Minibinder variants against dephospho-CoA kinase

The target is dephospho-CoA kinase from Actinomycetota.

Target sequence: MRGPVTIAVTGPFASGKSTLVHLLGELPGSETASADEIVHHLLKNDPRTISRIVEHFGENVLGPDGIDRKALGREVFGDAEALRDLEEILHPLVRTETDRRIEASGAETFVVEIPLLFETGRGEDFDYTVAVTVPEERRRTWAEERGVDEAALRAIEARQFTGEEKARRADVVVQNDADLDKLKEQAERLRRMISQERGSHGDHR

Starting binder: SEADLDLTEAPRRTLRMTREERIAARRARGDGPGTPEARIFILLQDIFGAPDDSPELFRAYVAYLERFQRQ

Modelled complex:
């Protein structure tokens, strides 16, 4: 019963999910994290993670600030066994760090950006799940502005659920089909609805 | 733009459920653990899949994915 209310936010590439997470994080009593930031943090700062990766892949993957992701890429791209080994090292460490942050948080809500929430089977780990949707033309435009064309989007998404499948699985769908002010209003409304429902269930009167 | 059309009746009904009821509904929709292959590609995206973080590294990652795409 104690600890933050946990909210997972998912959605396809270039849907604006990171913007929604940021907006939720600006609300009082919120803390945020993202799956990729947690991985990057472990690679950069976690002595156990760094030691295990260097022991397996050699000192060539070590840079001045922890694991050098370019060097790591050179070791694993095109080597299925190396990729499997890296996944086996990192998977439990990422879960442990995510859980640790949630358990240590004094925030009222803890918002985690997880693009592959349902694909990893983590949908049960959170009090609420939110999927961000976006009109496809808008998504392609935003992706192109970041240098990601349609072929690249297709490659990235080939092994994940579509935006529609993510939306069908989530508790809440946020449609990112207007401007930033509208998305901010949706973040505020979502937080109020979660707070009202928590109060009506009598858990923290 | 019009403000309140993003949360449908179905999402509002879901938010009125208890935590246990929401989890049961998600489970009934068939969420399960990923395959080992899926977990590998998820990890690749978490490590390498941010174009704004390192555009050069992101392009290498996409090039790798394109070689192993099977649809």
């Amino acid at each position: 019963m104690r600890g933050p209310v946990t909210i997972a936010v998912t959605g396809p590439f270039a849907s604006g999910k990171s913007t929604l997470v940021h907006l939720l994080g600006e609300l009082p009593g919120s803390e945020t994290a993202s799956a990729d930031e947690i991985v990057h943090h472990l690679l950069k700062n976690d002595p156990r993670t760094i030691s295990r990766i260097v022991e397996h892949f050699g000192e060539n993957v070590l840079g001045p600030d922890g694991i050098d992701r370019k060097a790591l890429g050179r070791e694993v791209f095109g080597d299925a066994e190396a990729l499997r080994d890296l996944e086996e090292i990192l998977h439990p460490l990422v879960r442990t760090e995510t859980d640790r942050r949630i358990e240590a948080s004094g925030a009222e809500t803890f918002v985690v950006e997880i693009p592959l929430l349902f694909e990893t089977g983590r949908g049960e780990d959170f009090d609420y799940t939110v999927a961000v949707t976006v009109p496809e033309e808008r998504r392609r435009t935003w992706a192109e502005e970041r240098g990601v064309d349609e072929a690249a989007l297709r490659a990235i998404e080939a092994r994940q659920f579509t935006g529609e499948e993510k939306a069908r699985r989530a508790d809440v769908v946020v449609q990112n089909d207007a401007d930033l002010d509208k998305l901010k209003e949706q973040a505020e409304r979502l937080r109020r609805m979660i707070s009202q429902e928590r109060g009506s269930h009598g858990d923290h009167r | 733009s019009e403000a309140d059309l993003d949360l449908t009746e179905a999402p509002r009904r879901t938010l009125r459920m208890t935590r246990e009821e929401r989890i049961a509904a998600r489970r009934a929709r068939g969420d399960g653990p990923g395959t080992p292959e899926a977990r590998i590609f998820i990890l690749l995206q978490d490590i390498f899949g941010a174009p704004d973080d390192s555009p050069e590294l992101f392009r290498a990652y996409v090039a790798y994915l394109e070689r192993f795409q099977r649809q």

All structures and binding outcomes here are computed predictions, not measurements.

Step 1. Of the starting binder and its F41I variant, the better predicted binder is the variant, which becomes the current lead. Position 41, in binder helix 4, rests against target R159 with either side chain, so the local contacts do not explain the gain. Elsewhere, binder R29 adds a hydrogen bond to the backbone of target A170.

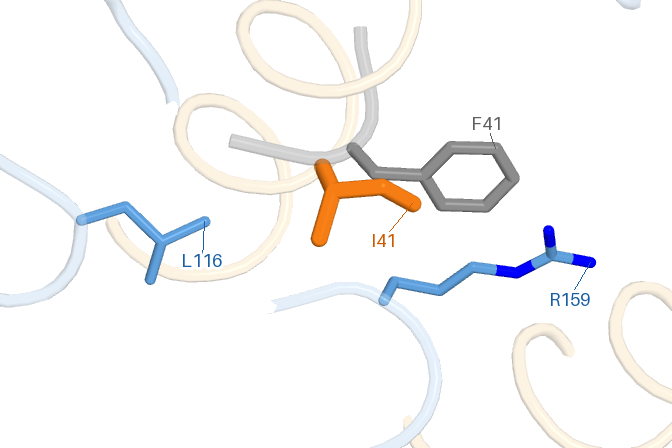
F41I beside target L116 and R159, with the old side chain in gray, the new one in orange and target residues in blue. These views use one predicted model apiece and draw its polar contacts as dashes; the text goes by what most predictions agree on, which may be fewer bonds.

Step 2. Where P11E is made, predicted affinity climbs, and the replacement is kept. The proline in helix 2 only grazes target D171. Glutamate lies against target V172 and hydrogen-bonds to the backbone of V173, so its longer reach toward this strand probably helps.

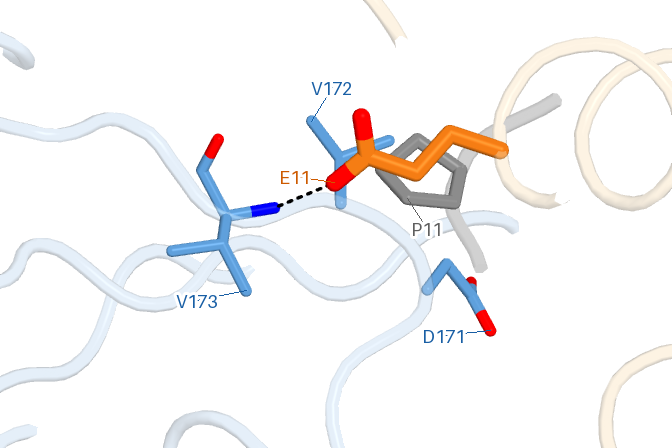
P11E with target D171, V172 and V173.

Step 3. The F68L variant is dropped, as it is predicted to bind worse. In helix 5, leucine keeps the contact with target R159 and adds a backbone hydrogen bond to it. The cost may lie farther away, where binder R19, R22 and R29 lose contacts with target D125, D171 and R168, respectively.

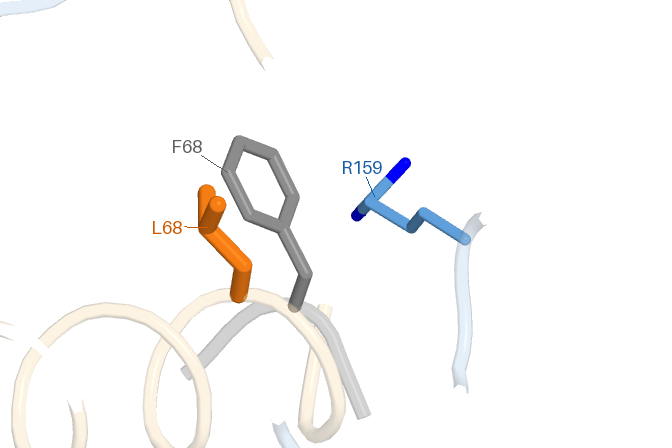
F68L with target R159.

Step 4. Between the current lead and L5K + D31N, the better modelled binder is the lead. In helix 1, K5 loses the backbone hydrogen bond that leucine makes to target R189. Loop residue 31 goes from resting on target F118 to skimming it and nearby residues. Either loosening could be responsible.

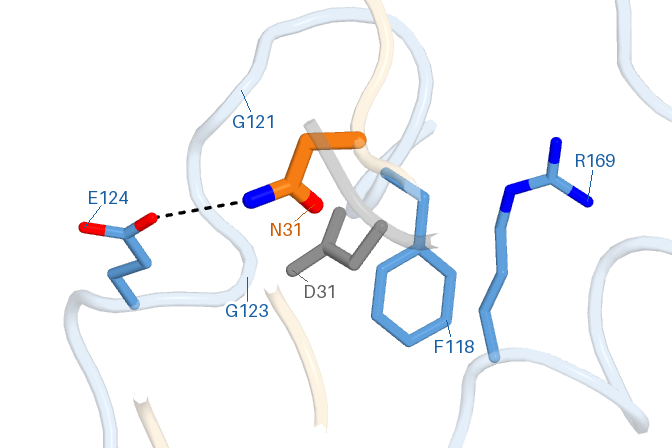
D31N with target F118, G121, G123, E124 and R169.

Step 5. With I42A + A50D, computed affinity rises, and both replacements carry forward. In helix 4, alanine keeps target L116 but gives up P115 and T120. Loop position 50, previously without a lasting contact, forms a salt bridge to target R146 despite the nearby negative charge of target D36. Binder Q45 also gains a hydrogen bond to target Q160. The new polar contacts may outweigh the lost packing, but neither replacement is tested alone.

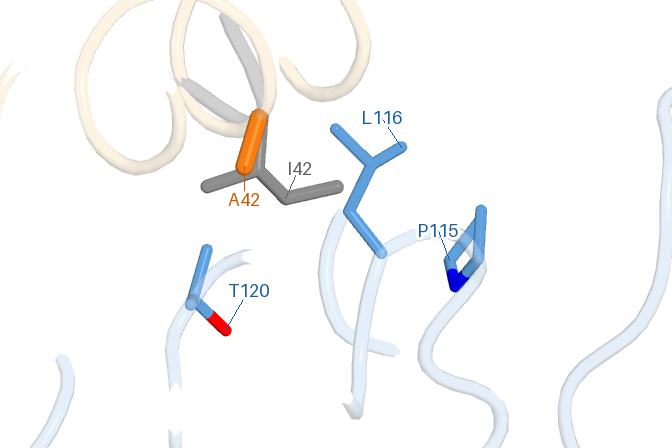
I42A with target P115, L116 and T120.

Step 6. The E11G + P33Y variant is set aside, with far worse predicted binding. Glycine has no side chain to reach target V172 or the V173 backbone, and its flexibility may unsettle helix 2. In the loop, tyrosine leans on target R95, whereas proline brushes T120 and G121. Losing the strand contacts is a plausible cause, though the tyrosine may share the blame.

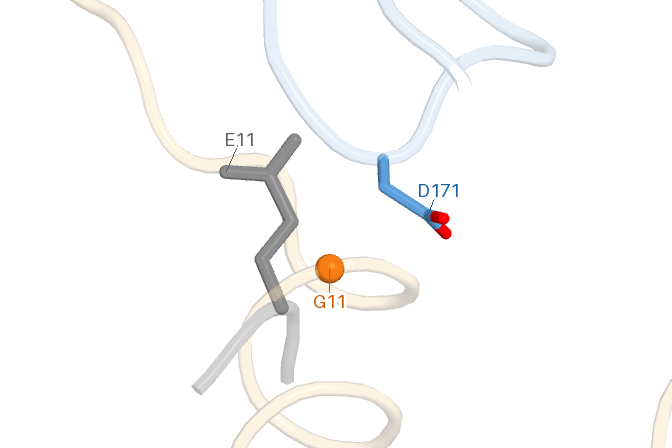
E11G near target D171, with the old binder superimposed on the new pose.

Step 7. Of the current lead and L15S, neither is the clearly better predicted binder, so the lead stays. The helix 2 leucine sits against target Y128, V172 and M193, while the small, polar serine makes only glancing contacts. New interactions, including a salt bridge from binder D6 to target R192, may offset the loss.

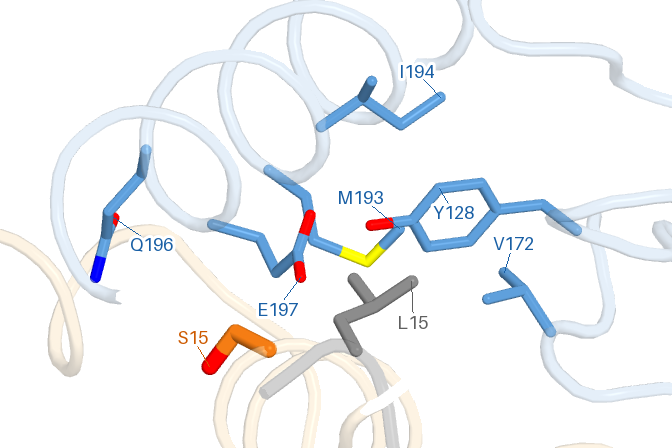
L15S with target Y128, V172, M193, Q196 and E197.

Step 8. Where I47L is made, expected affinity is preserved, and the lead is unchanged. In helix 4, leucine retains packing with target V39 and a backbone hydrogen bond to R69. It loses packing with target L43 and R69 and the bond to H40, which suggests some latitude in how this site is filled.

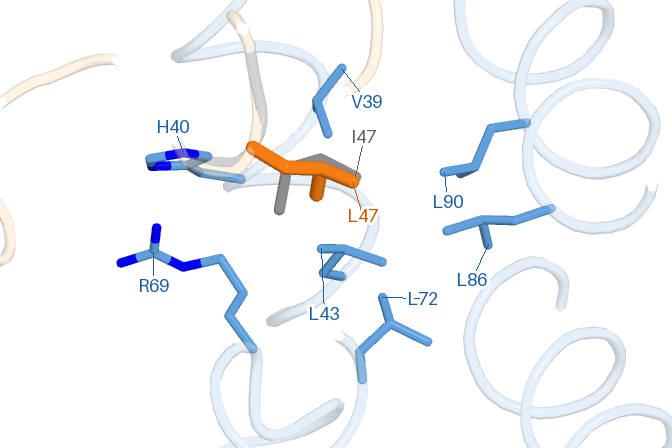
I47L with target V39, H40, L43 and R69.

Step 9. The L43D variant brings no predicted gain or loss and is not adopted. The binder's helix 4 leucine touches target V39, L86, E87 and L90, while aspartate reaches only L90. A charge in such a largely hydrophobic spot would usually be costly, and the contacts do not explain the tolerance.

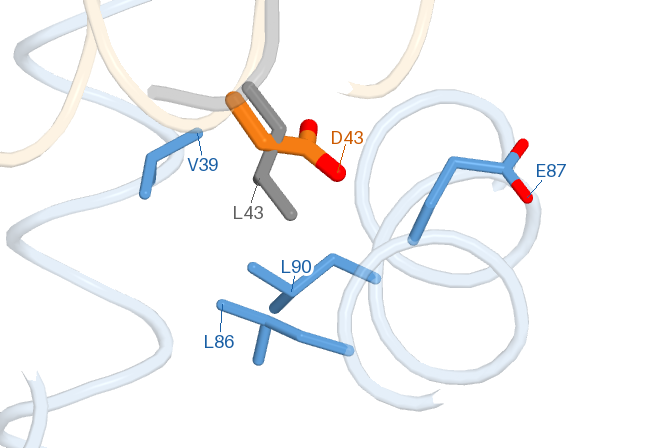
Binder L43D with target V39, L86, E87 and L90.

Step 10. Between the current lead and I47V, the predictions favor neither, and isoleucine stays. Valine, one carbon smaller, loses target V39 but still touches target L43 and R69 and keeps the backbone hydrogen bonds to H40 and R69. Together with step 8, this suggests that several branched hydrophobic side chains suit the site.

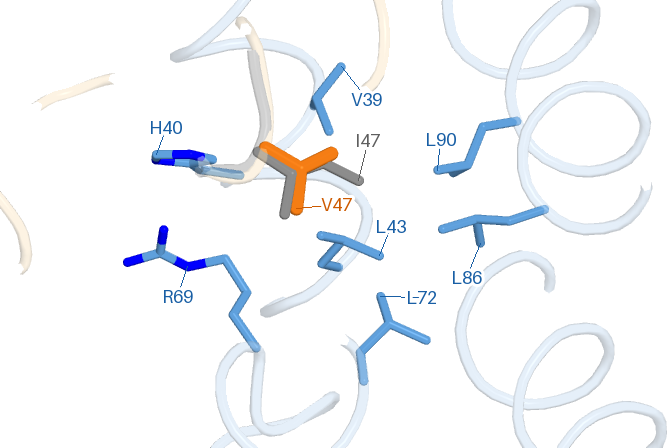
I47V with target V39, H40, L43 and R69.

Step 11. With L7I + L44R, modelled affinity holds about level, and the pair is not kept. Loop residue I7 adds target V172 to the existing M193 contact. In helix 4, R44 loses target F77 but stays against L83, perhaps through the nonpolar stem of its side chain. The two effects could be small or could cancel.

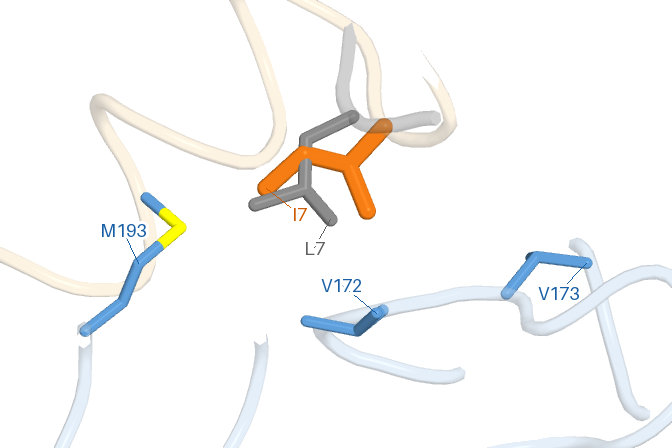
L7I with target V172, V173 and M193.

Step 12. The R29V variant is dropped for weaker predicted binding. From helix 3, arginine hydrogen-bonds to the backbone of target R168, R169 and A170 and forms a salt bridge with D171. Valine merely rests on target R169. The loss probably arises because a short, nonpolar side chain supplies neither hydrogen-bond donors nor a positive charge.

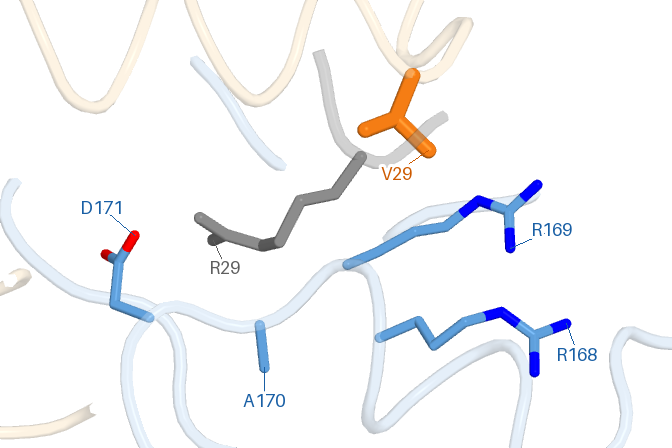
R29V with target R168, R169, A170 and D171.

Step 13. Of the current lead and L15Y + L65D, the lead is expected to bind better. Tyrosine keeps target M193 and adds Q196, but leaves Y128 and V172. In helix 5, aspartate scarcely reaches target A155, I156 and R159, which leucine covers. Since position 15 tolerates serine, L65D is a reasonable suspect, although the bulkier tyrosine may carry its own cost.

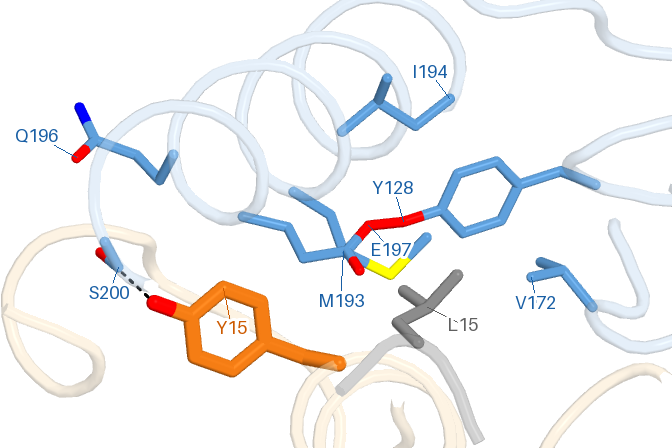
L15Y with target Y128, V172, M193 and Q196.

Step 14. Where D6E is made, predicted affinity is about the same, so aspartate remains. The longer acid in helix 1 loses the salt bridge to target K182 and only brushes R189. That bridge appears to contribute little.

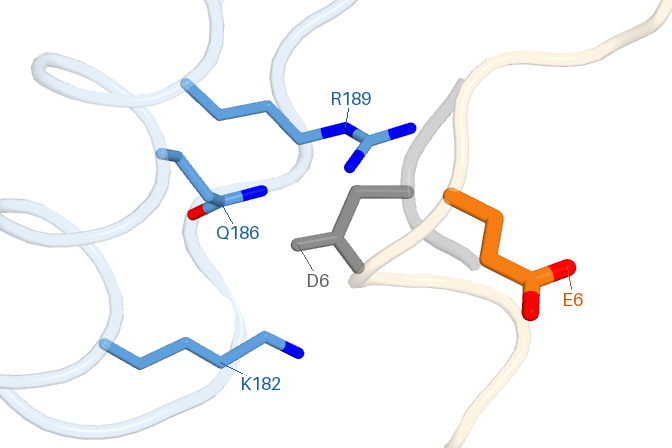
D6E with target K182, Q186 and R189.

Step 15. The E11Q + Q69E variant shows no clear computed gain or loss, and the lead stands. Q11 lies against target V172 and V173 without glutamate's hydrogen bond. In helix 5, E69 trades glutamine's packing on target A158 for faint contacts with R154, A155 and A158. Reach may matter more than charge at position 11, though the paired replacement leaves this uncertain.

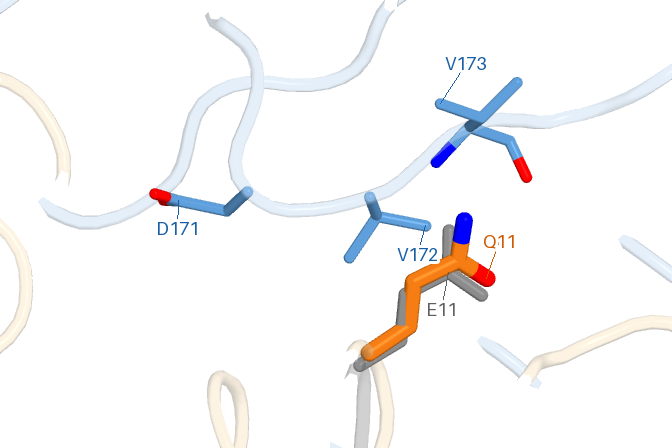
E11Q with target D171, V172 and V173.

The best design in the series carries P11E + F41I + I42A + A50D. It is predicted to bind far better than the starting binder, and its interface is modelled with confidence.

Final binder: SEADLDLTEAERRTLRMTREERIAARRARGDGPGTPEARIIALLQDIFGDPDDSPELFRAYVAYLERFQRQ

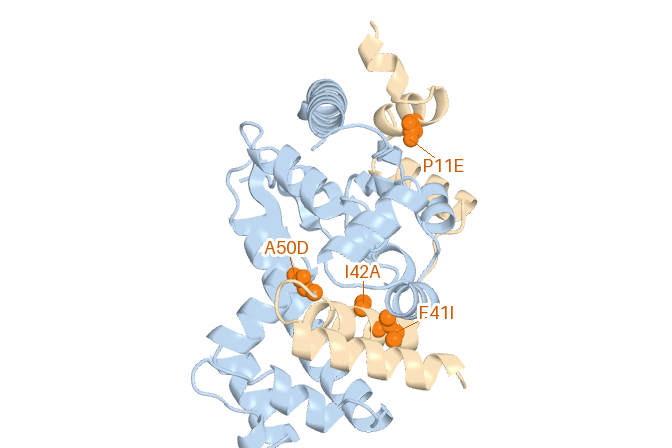
The final complex, with the target in pale blue, the binder in pale orange and side chains that differ from the start as orange spheres.

For this target, the predictions favor an arginine-rich helix 3. Binder R19, R22, R26, R27 and R29 engage the target's acidic E124, D127 and D171 and the surrounding backbone. Only R29 is tested directly, and it appears to need its long, charged side chain. Helices 4 and 5 provide hydrophobic packing, including binder I40, L44, F48, F58, Y64 and L65 around target F77, L83 and I156, though most of these positions are never varied.

The predictions also favor isoleucine over phenylalanine at binder position 41, phenylalanine over leucine at 68, and a long polar side chain at 11 that reaches target V172. Alanine at 42 and aspartate at 50 are supported as a pair. Binder position 47 accepts isoleucine, leucine or valine, and 6, 15 and 43 each tolerate a replacement that sheds contacts. The replacements to avoid, on predicted binding, are R29V, F68L, L5K + D31N, L15Y + L65D and, above all, E11G + P33Y.